The starting design was a 125-residue nanobody modelled against a putative HTH3-type transcriptional regulator from Corynebacterium. All structures and outcomes here are computed predictions, untested by experiment.

Target sequence: MQSPPPDLDWKTYGSALAHRIRLLRVDADMTQEELGQRAGMSRNQVQNFERGHGTGKNGRVLNPTMEKIYQLAYALNVPPAVLLPDVGRKVQPRSSSAEDPPTLEEIQNVDIVWSHAVVRDSESEDAQA

Starting nanobody: QVQLQESGGGLVQPGSSLRLSCAASGFAFRYSNFHWVRQAPGKGPEWVSIIRSIDGSTNYATSVKGRFSISRDNPSKTLYLQMNSLRPEDSAVYYCARGKPFDDDPERLFEPKYRGQGTQVTVSS

Predicted starting complex, target first:
């Protein structure tokens, strides 16, 4: 007997994203304004991302577009996977990263495994950082 | 808490080689660009080389191009500078410096916040 999947608790995923953005920005010694300039966002938009705030008058939590995630990754000089909560794990109703936020060291250790690199004479592979 | 510690300097004769090391801790080494910079006594600071985090690409100052080679080892969080065919004008204190994800002001790289304490290289006959 199967039920439909539960709604994801986007507050936990938004908080996890916010934490990663803030941690990486501070580590890079960038102001919110500098990050905004590089990401094509206003300083207020960056501030809202780091507070976990969405664009909601009804209290919506942060759930940015793929475009915004990639713009931030570009500006922070990290793979987008570094910003995504729980990459490489089964998606749970609540993000474990929100309840046990990663340290800067743990963020550096994002591994993405290529599922079928079985050809031994492959000419080259692009590696993600 | 950014910590960078250079080593491997010394007194050598012209034409010799040296390999400098820079051990790093307290920040995201894997996603940082790194530079080597140097300062000789009585002279202004001089940029030497960069290695970038994303693609590992490098650039060198004209004065060292072809003789120096920058490299990094992300697992050990260590930056290297291989210096070959050393000349007396290469004598300086060498610093490793952490770059920002975007353009770096060369003068910023000499601020103590972004660099180590340095290692002395002296090339003298």
């Amino acid at each position: 007997m199967q039920s439909p999947p539960p709604d994801l608790d986007w507050k936990t995923y938004g908080s996890a994203l916010a934490h990663r953005i803030r941690l990486l920005r501070v580590d890079a010694d960038m102001t919110q304004e500098e990050l905004g300039q590089r990401a094509g966002m206003s300083r207020n938009q960056v501030q809202n991302f780091e507070r976990g705030h969405g664009t909601g008058k009804n209290g919506r939590v942060l759930n940015p577009t793929m475009e915004k995630i990639y713009q931030l990754a570009y500006a922070l000089n990290v793979p987008p996977a570094v910003l995504l909560p729980d990459v490489g794990r089964k998606v749970q109703p609540r993000s474990s990263s929100a309840e046990d936020p990663p340290t800067l060291e743990e963020i550096q250790n994002v591994d993405i495994v290529w599922s079928h690199a079985v050809v031994r004479d492959s000419e080259s592979e692009d590696a993600q950082a | 808490q950014v910590q960078l510690q250079e080593s491997g300097g010394g007194l050598v004769q012209p034409g010799s080689s040296l390999r400098l090391s820079c051990a790093a801790s307290g920040f995201a080494f894997r996603y940082s660009n790194f530079h080597w910079v140097r300062q000789a006594p009585g002279k202004g600071p001089e940029w030497v080389s960069i290695i970038r985090s994303i693609d590992g690409s490098t650039n060198y100052a004209t004065s060292v191009k072809g003789r120096f080679s920058i490299s990094r080892d992300n697992p050990s969080k260590t930056l290297y500078l291989q210096m070959n065919s050393l000349r007396p004008e290469d004598s300086a204190v060498y610093y490793c410096a952490r770059g920002k994800p975007f353009d770096d002001d060369p003068e910023r790289l000499f601020e103590p916040k972004y660099r180590g304490q340095g290692t002395q290289v002296t090339v003298s006959s």

Residues are numbered sequentially along each chain, without an antibody numbering scheme. The nanobody's CDR1 loop lay against target V78, P79, V82, L104 and Q108, while CDR2 met target N77. CDR3 covered the target's D27 to M30 stretch and reached its E34 and R38, and the nanobody's framework K77 formed a salt bridge with target E105.

The first candidate was R30Q/F102D. In CDR1, R30 had hydrogen-bonded to target Q108, and in CDR3, F102 had rested against target M30 and R38. Predicted affinity stood far below that of the starting design. The variant could not be placed reliably on the target, and the effects of the two substitutions could not be separated.

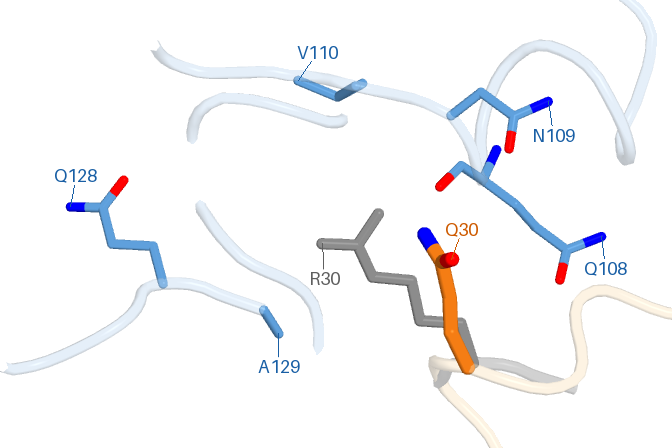
R30Q laid onto the earlier pose near target Q108, N109 and V110, with the old side chain gray, the new one orange and target residues blue. Each close-up shows one of several predicted models, with close polar atoms joined by dashes; some don't hold up in repeat predictions, and the text doesn't count them.

Next came Y31F in CDR1, where the tyrosine had touched target V78, P79, V82 and Q108 and hydrogen-bonded to the Q108 backbone. The result was a tighter predicted binder, which became the running best. Phenylalanine gave up that bond and the P79 contact but reached target L24 and I107. Without the hydroxyl, the ring probably settled better among these nonpolar side chains.

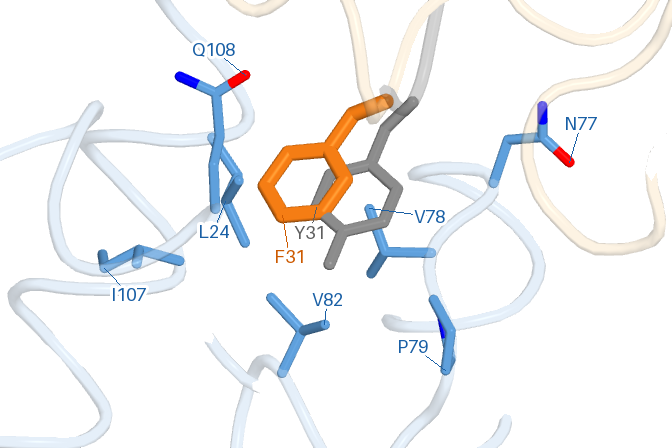
Y31F among target L24, V78, P79, V82, I107 and Q108.

F31Q replaced that same ring, in contact with target L24, V78, V82, I107 and Q108, with a polar amide. Computed affinity fell sharply relative to the running best. No dependable pose emerged, consistent with a patch that prefers a hydrophobic partner.

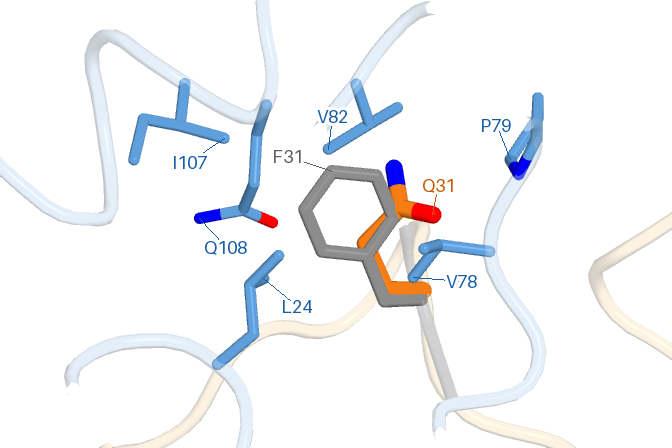
F31Q laid onto the earlier pose beside target L24, V78, V82 and I107.

K100I changed a CDR3 lysine that had formed a salt bridge with target E34, leaned on target D29 and hydrogen-bonded to its backbone. Modelled affinity stood far below that of the running best. The binding geometry became uncertain, plausibly because an isoleucine side chain offers neither a charge nor a hydrogen bond donor.

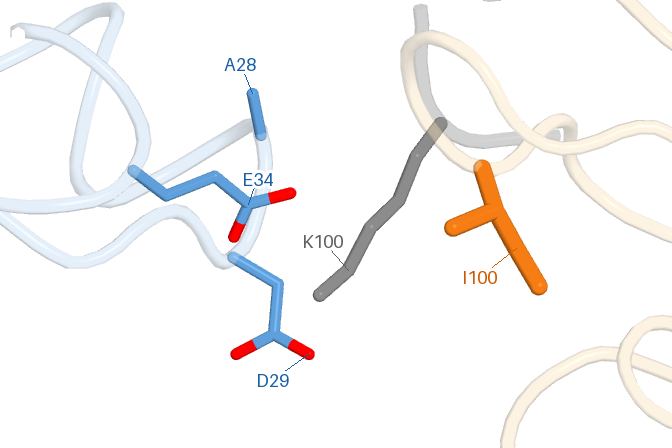
K100I laid onto the earlier pose near target A28, D29 and E34.

F102R/E111S altered two CDR3 residues: F102, by now against target R38, Y74 and A75, and E111, which had no lasting target contact. This candidate was predicted to bind much more loosely than the running best and had no reliable pose. Repulsion between the new arginine and target R38 is one possibility, though E111S may also have contributed.

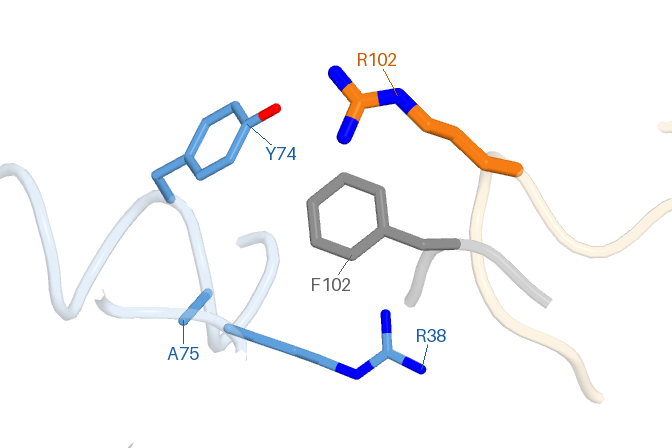
F102R laid onto the earlier pose beside target R38, Y74 and A75.

R98W replaced a CDR3 arginine that had lain against target D27, pairing with its charge and hydrogen-bonding to its backbone. Expected affinity dropped steeply from the running best. No clear placement was found, and the likely reason is that tryptophan's rigid, neutral ring cannot reproduce the salt bridge.

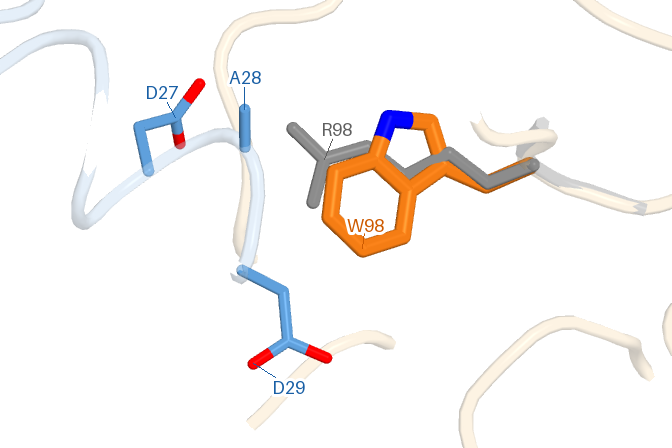
R98W laid onto the earlier pose near target D27, A28 and D29.

F34M changed a CDR1 residue that made no persistent contact with the target. Predicted affinity stood above that of the running best, so Y31F/F34M was carried forward. Methionine made no persistent contact either, leaving the gain unexplained by the interface. An effect on how the loop is supported from within is conceivable.

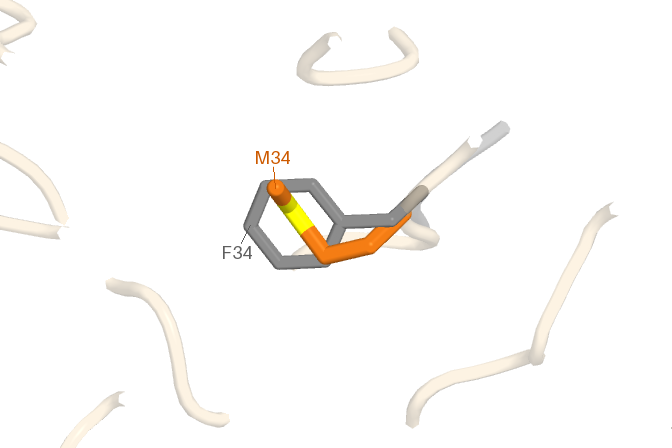
F34M in the nanobody, with no target residue close enough to be drawn.

The next candidate was I54Q/F102G. In CDR2, I54 had rested on target N77, V78 and P79, while F102 had touched target R38, Y74 and A75. The result was a tighter binder in the model, making Y31F/F34M/I54Q/F102G the running best. Q54 hydrogen-bonded to target N77 and stayed against V78, G102 only grazed target R38, and the nanobody's K100 shifted its packing from target D29 to M30. The new bond may have helped, but neither substitution can be credited alone.

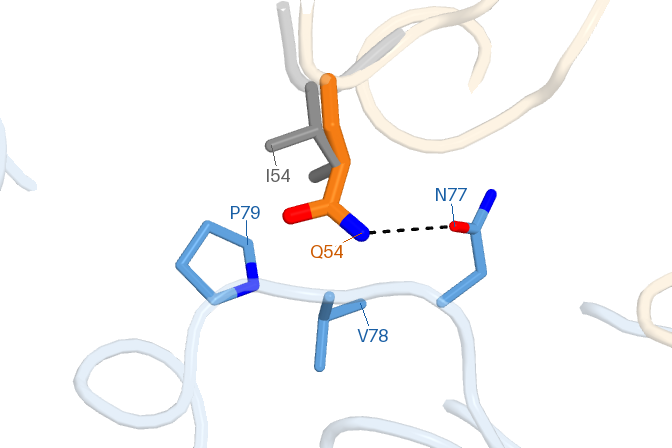
I54Q beside target N77, V78 and P79.

F27L/R30V changed two CDR1 residues. F27 had only brushed target D27, L104 and Q108, and R30 had lain against Q108 with a backbone hydrogen bond. Computed affinity fell far below the running best. Both new residues made backbone bonds to target Q108, but the nanobody's F31 and N33 lost their bonds to target N77, and its Q54 left target V78. The original side chains may have helped shape the loop for these neighboring contacts.

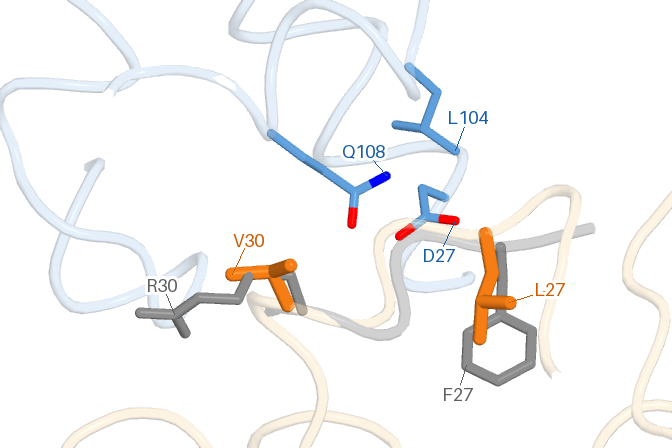
R30V and F27L near target D27, L104 and Q108.

F29Q/Q54F exchanged residues in CDR1 and CDR2. F29 had made a backbone hydrogen bond to target Q108, and Q54 had engaged target N77 and V78. Predicted affinity stood below that of the running best. The pose shifted: Q29 scarcely reached target Q108, and F54 lay on target V78 and P79 without bonding to N77. The nanobody's N33 also lost its N77 bond, so weakened polar anchoring is a plausible cause.

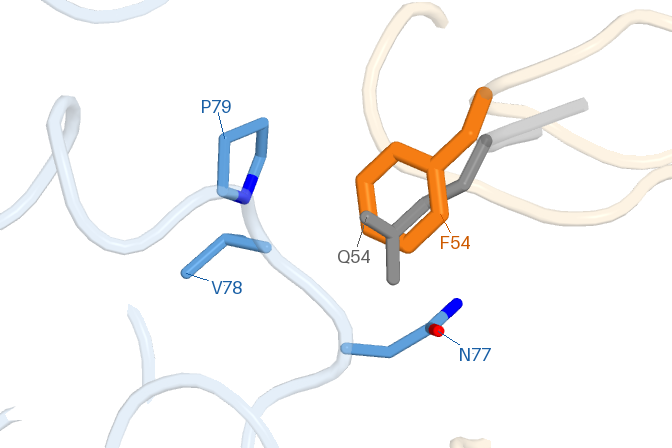
Q54F beside target N77, V78 and P79.

K100N put a short, neutral amide in place of the lysine that reached target E34, M30 and the D29 backbone. This was a far looser predicted binder than the running best, with no trustworthy pose. Since asparagine can donate hydrogen bonds, the result suggests that polarity alone is insufficient here, and that reach and positive charge matter.

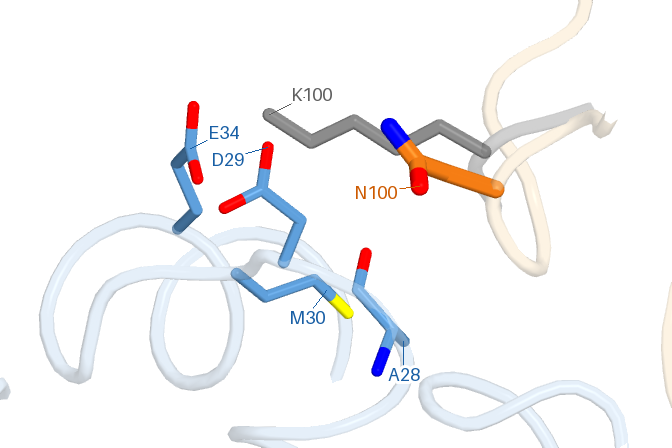
K100N laid onto the earlier pose near target D29, M30 and E34.

R98K/K100R swapped two basic residues, R98 facing target D27 and K100 facing target D29, M30 and E34. Modelled affinity fell relative to the running best. K98 kept the bond to the target's D27 backbone but lost the salt bridge and packing, while R100 kept its polar contacts but left target M30. The nanobody's F31 and N33 also lost their bonds to target N77. Side-chain geometry therefore seems to matter alongside charge.

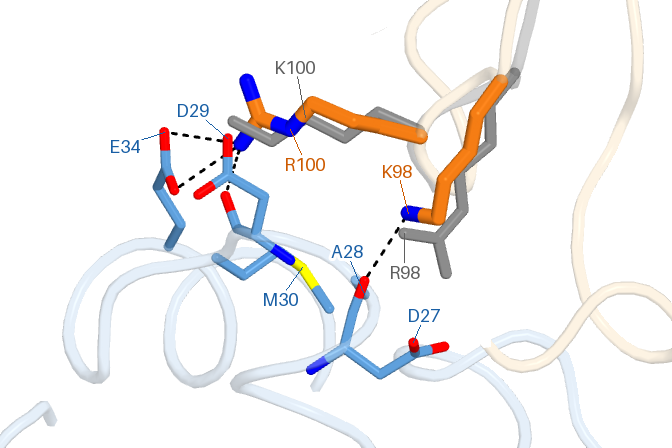
K100R and R98K with target D27, D29, M30 and E34.

A28G/Y114N shortened two side chains. The nanobody's A28 in CDR1 had nestled against target L104 and Q108, with a backbone bond to target D27, and its Y114 in CDR3 had touched and hydrogen-bonded to target D29. Expected affinity stood far below that of the running best, and the pose was unresolved. A more flexible CDR1, the loss of tyrosine's reach, or both could be responsible.

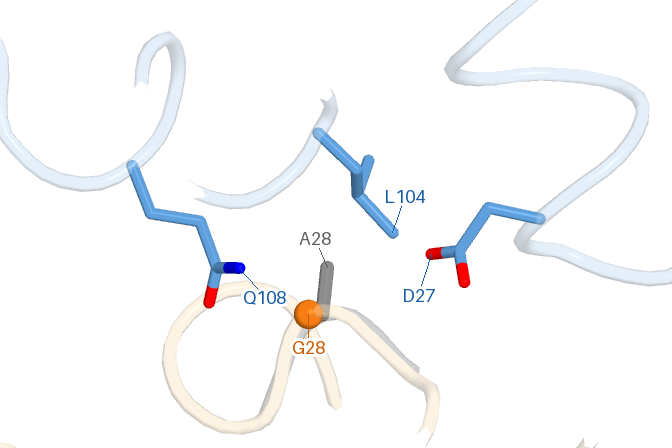
A28G laid onto the earlier pose near target D27, L104 and Q108.

Then came N33S, at a CDR1 asparagine that hydrogen-bonded to target N77. The variant was predicted to bind much more loosely than the running best. Serine held no lasting target contact, the pose moved, and the nanobody's F31 lost its backbone bond to N77. Serine was probably too short to maintain a link that helped position the loop.

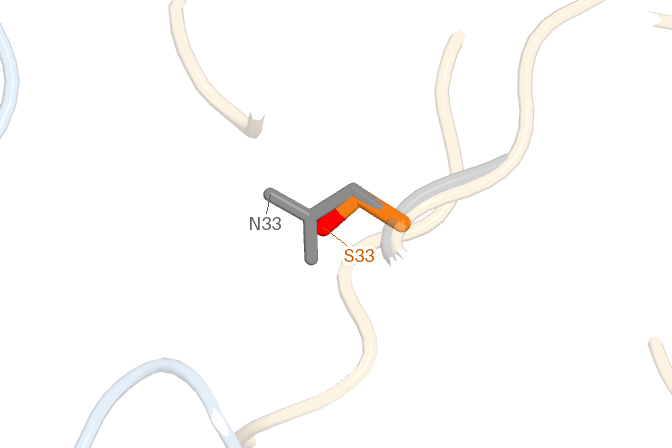
N33S with the old binder laid onto the new pose and no target residue close enough to be drawn.

G102D added an acidic side chain where the CDR3 glycine had just skimmed target R38. Computed affinity fell from the running best. Aspartate made only glancing contact with target R38 and Y74 and formed no salt bridge, although the nanobody's P101 gained contacts with target R38 and L76. The contacts do not readily explain the decline; an unpaired charge or reduced backbone freedom might.

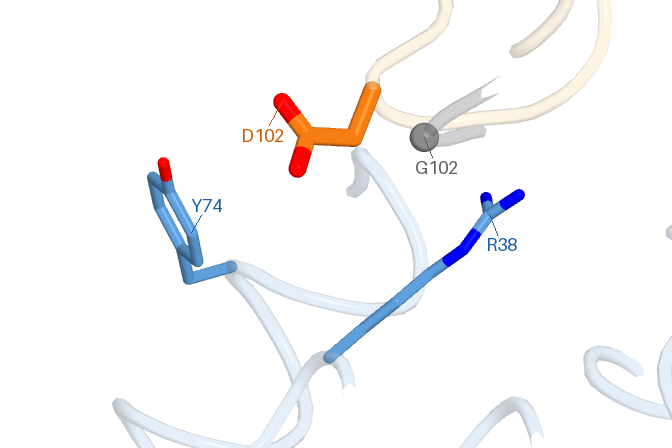
G102D near target R38 and Y74.

S53A removed the hydroxyl from a CDR2 serine that hydrogen-bonded to target N77. Predicted affinity stood about level with that of the running best, which was kept. Alanine hardly reached N77, suggesting that this bond was dispensable while the nanobody's other links to that residue remained.

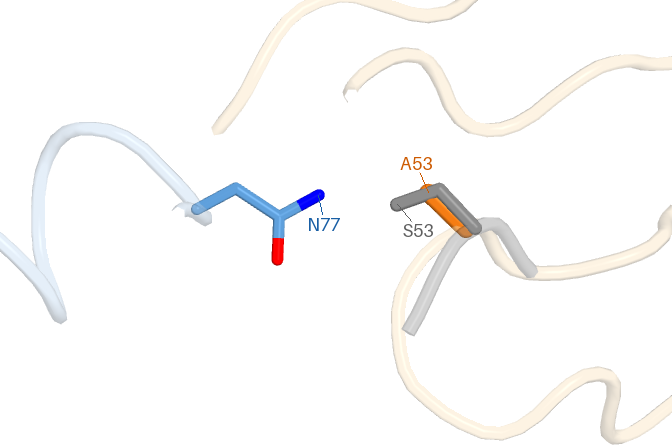
S53A beside target N77.

Q54E/E107S changed the glutamine that bonded to target N77 and touched V78, together with a CDR3 glutamate lacking any stable target contact. The result was a looser modelled binder than the running best. In a shifted pose, E54 only brushed target N77, and the nanobody's F31 and N33 lost their bonds to it. Glutamate lacks glutamine's side-chain hydrogen bond donor, which may explain this, though E107S was not tested separately.

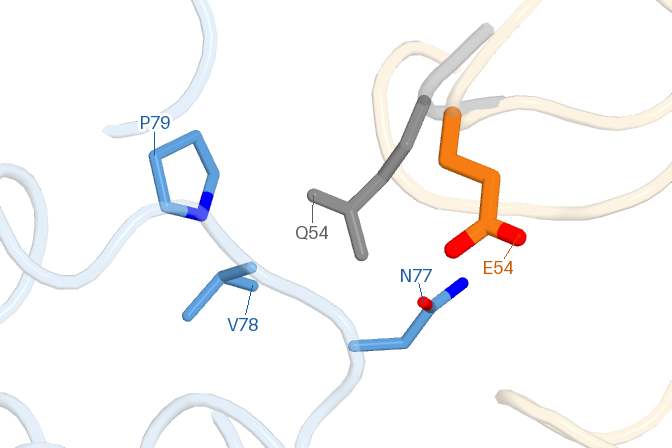
Q54E near target N77, V78 and P79.

The best design overall was Y31F/F34M/I54Q/F102G. It was predicted to bind far better than the starting design, with a confidently modelled interface.

Final nanobody: QVQLQESGGGLVQPGSSLRLSCAASGFAFRFSNMHWVRQAPGKGPEWVSIIRSQDGSTNYATSVKGRFSISRDNPSKTLYLQMNSLRPEDSAVYYCARGKPGDDDPERLFEPKYRGQGTQVTVSS

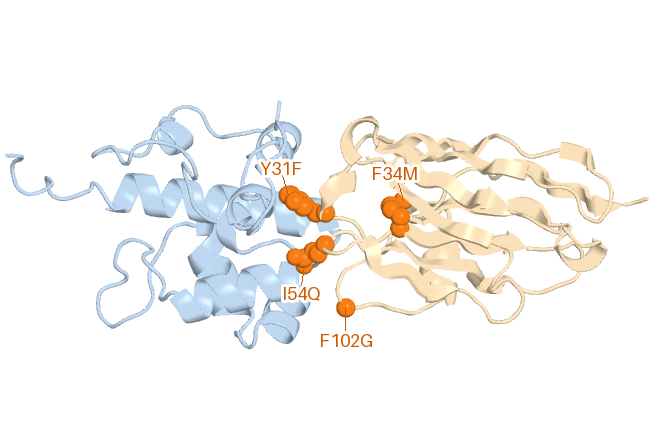
The whole final complex, with the target pale blue, the binder pale orange and the side chains that differ from the start as orange spheres.

The predictions favor a binder that meets three regions of this target with different chemistry. The hydrophobic patch of target L24, V78, V82 and I107 suits a nonpolar ring at binder position 31, where phenylalanine beat tyrosine and far outdid glutamine. The acidic region of target D27, D29 and E34 suits long, positive side chains, best supplied by binder R98 and K100, with K113 and Y114 alongside. Target N77 suits hydrogen bonds from the binder's N33, Q54 and F31 backbone, whereas the bond from binder S53 appears optional.

Around these anchors, the predictions favor methionine over phenylalanine at binder position 34 and accept glycine at 102, at least together with Q54. They also support keeping binder residues 27 to 30 beside target L104 and Q108, although that evidence comes only from paired substitutions. They argue against neutral replacements at binder positions 98 and 100, a polar side chain at 31, a shorter one at 33 and aspartate at 102. More tentatively, they disfavor arginine at 102 and phenylalanine or glutamate at 54.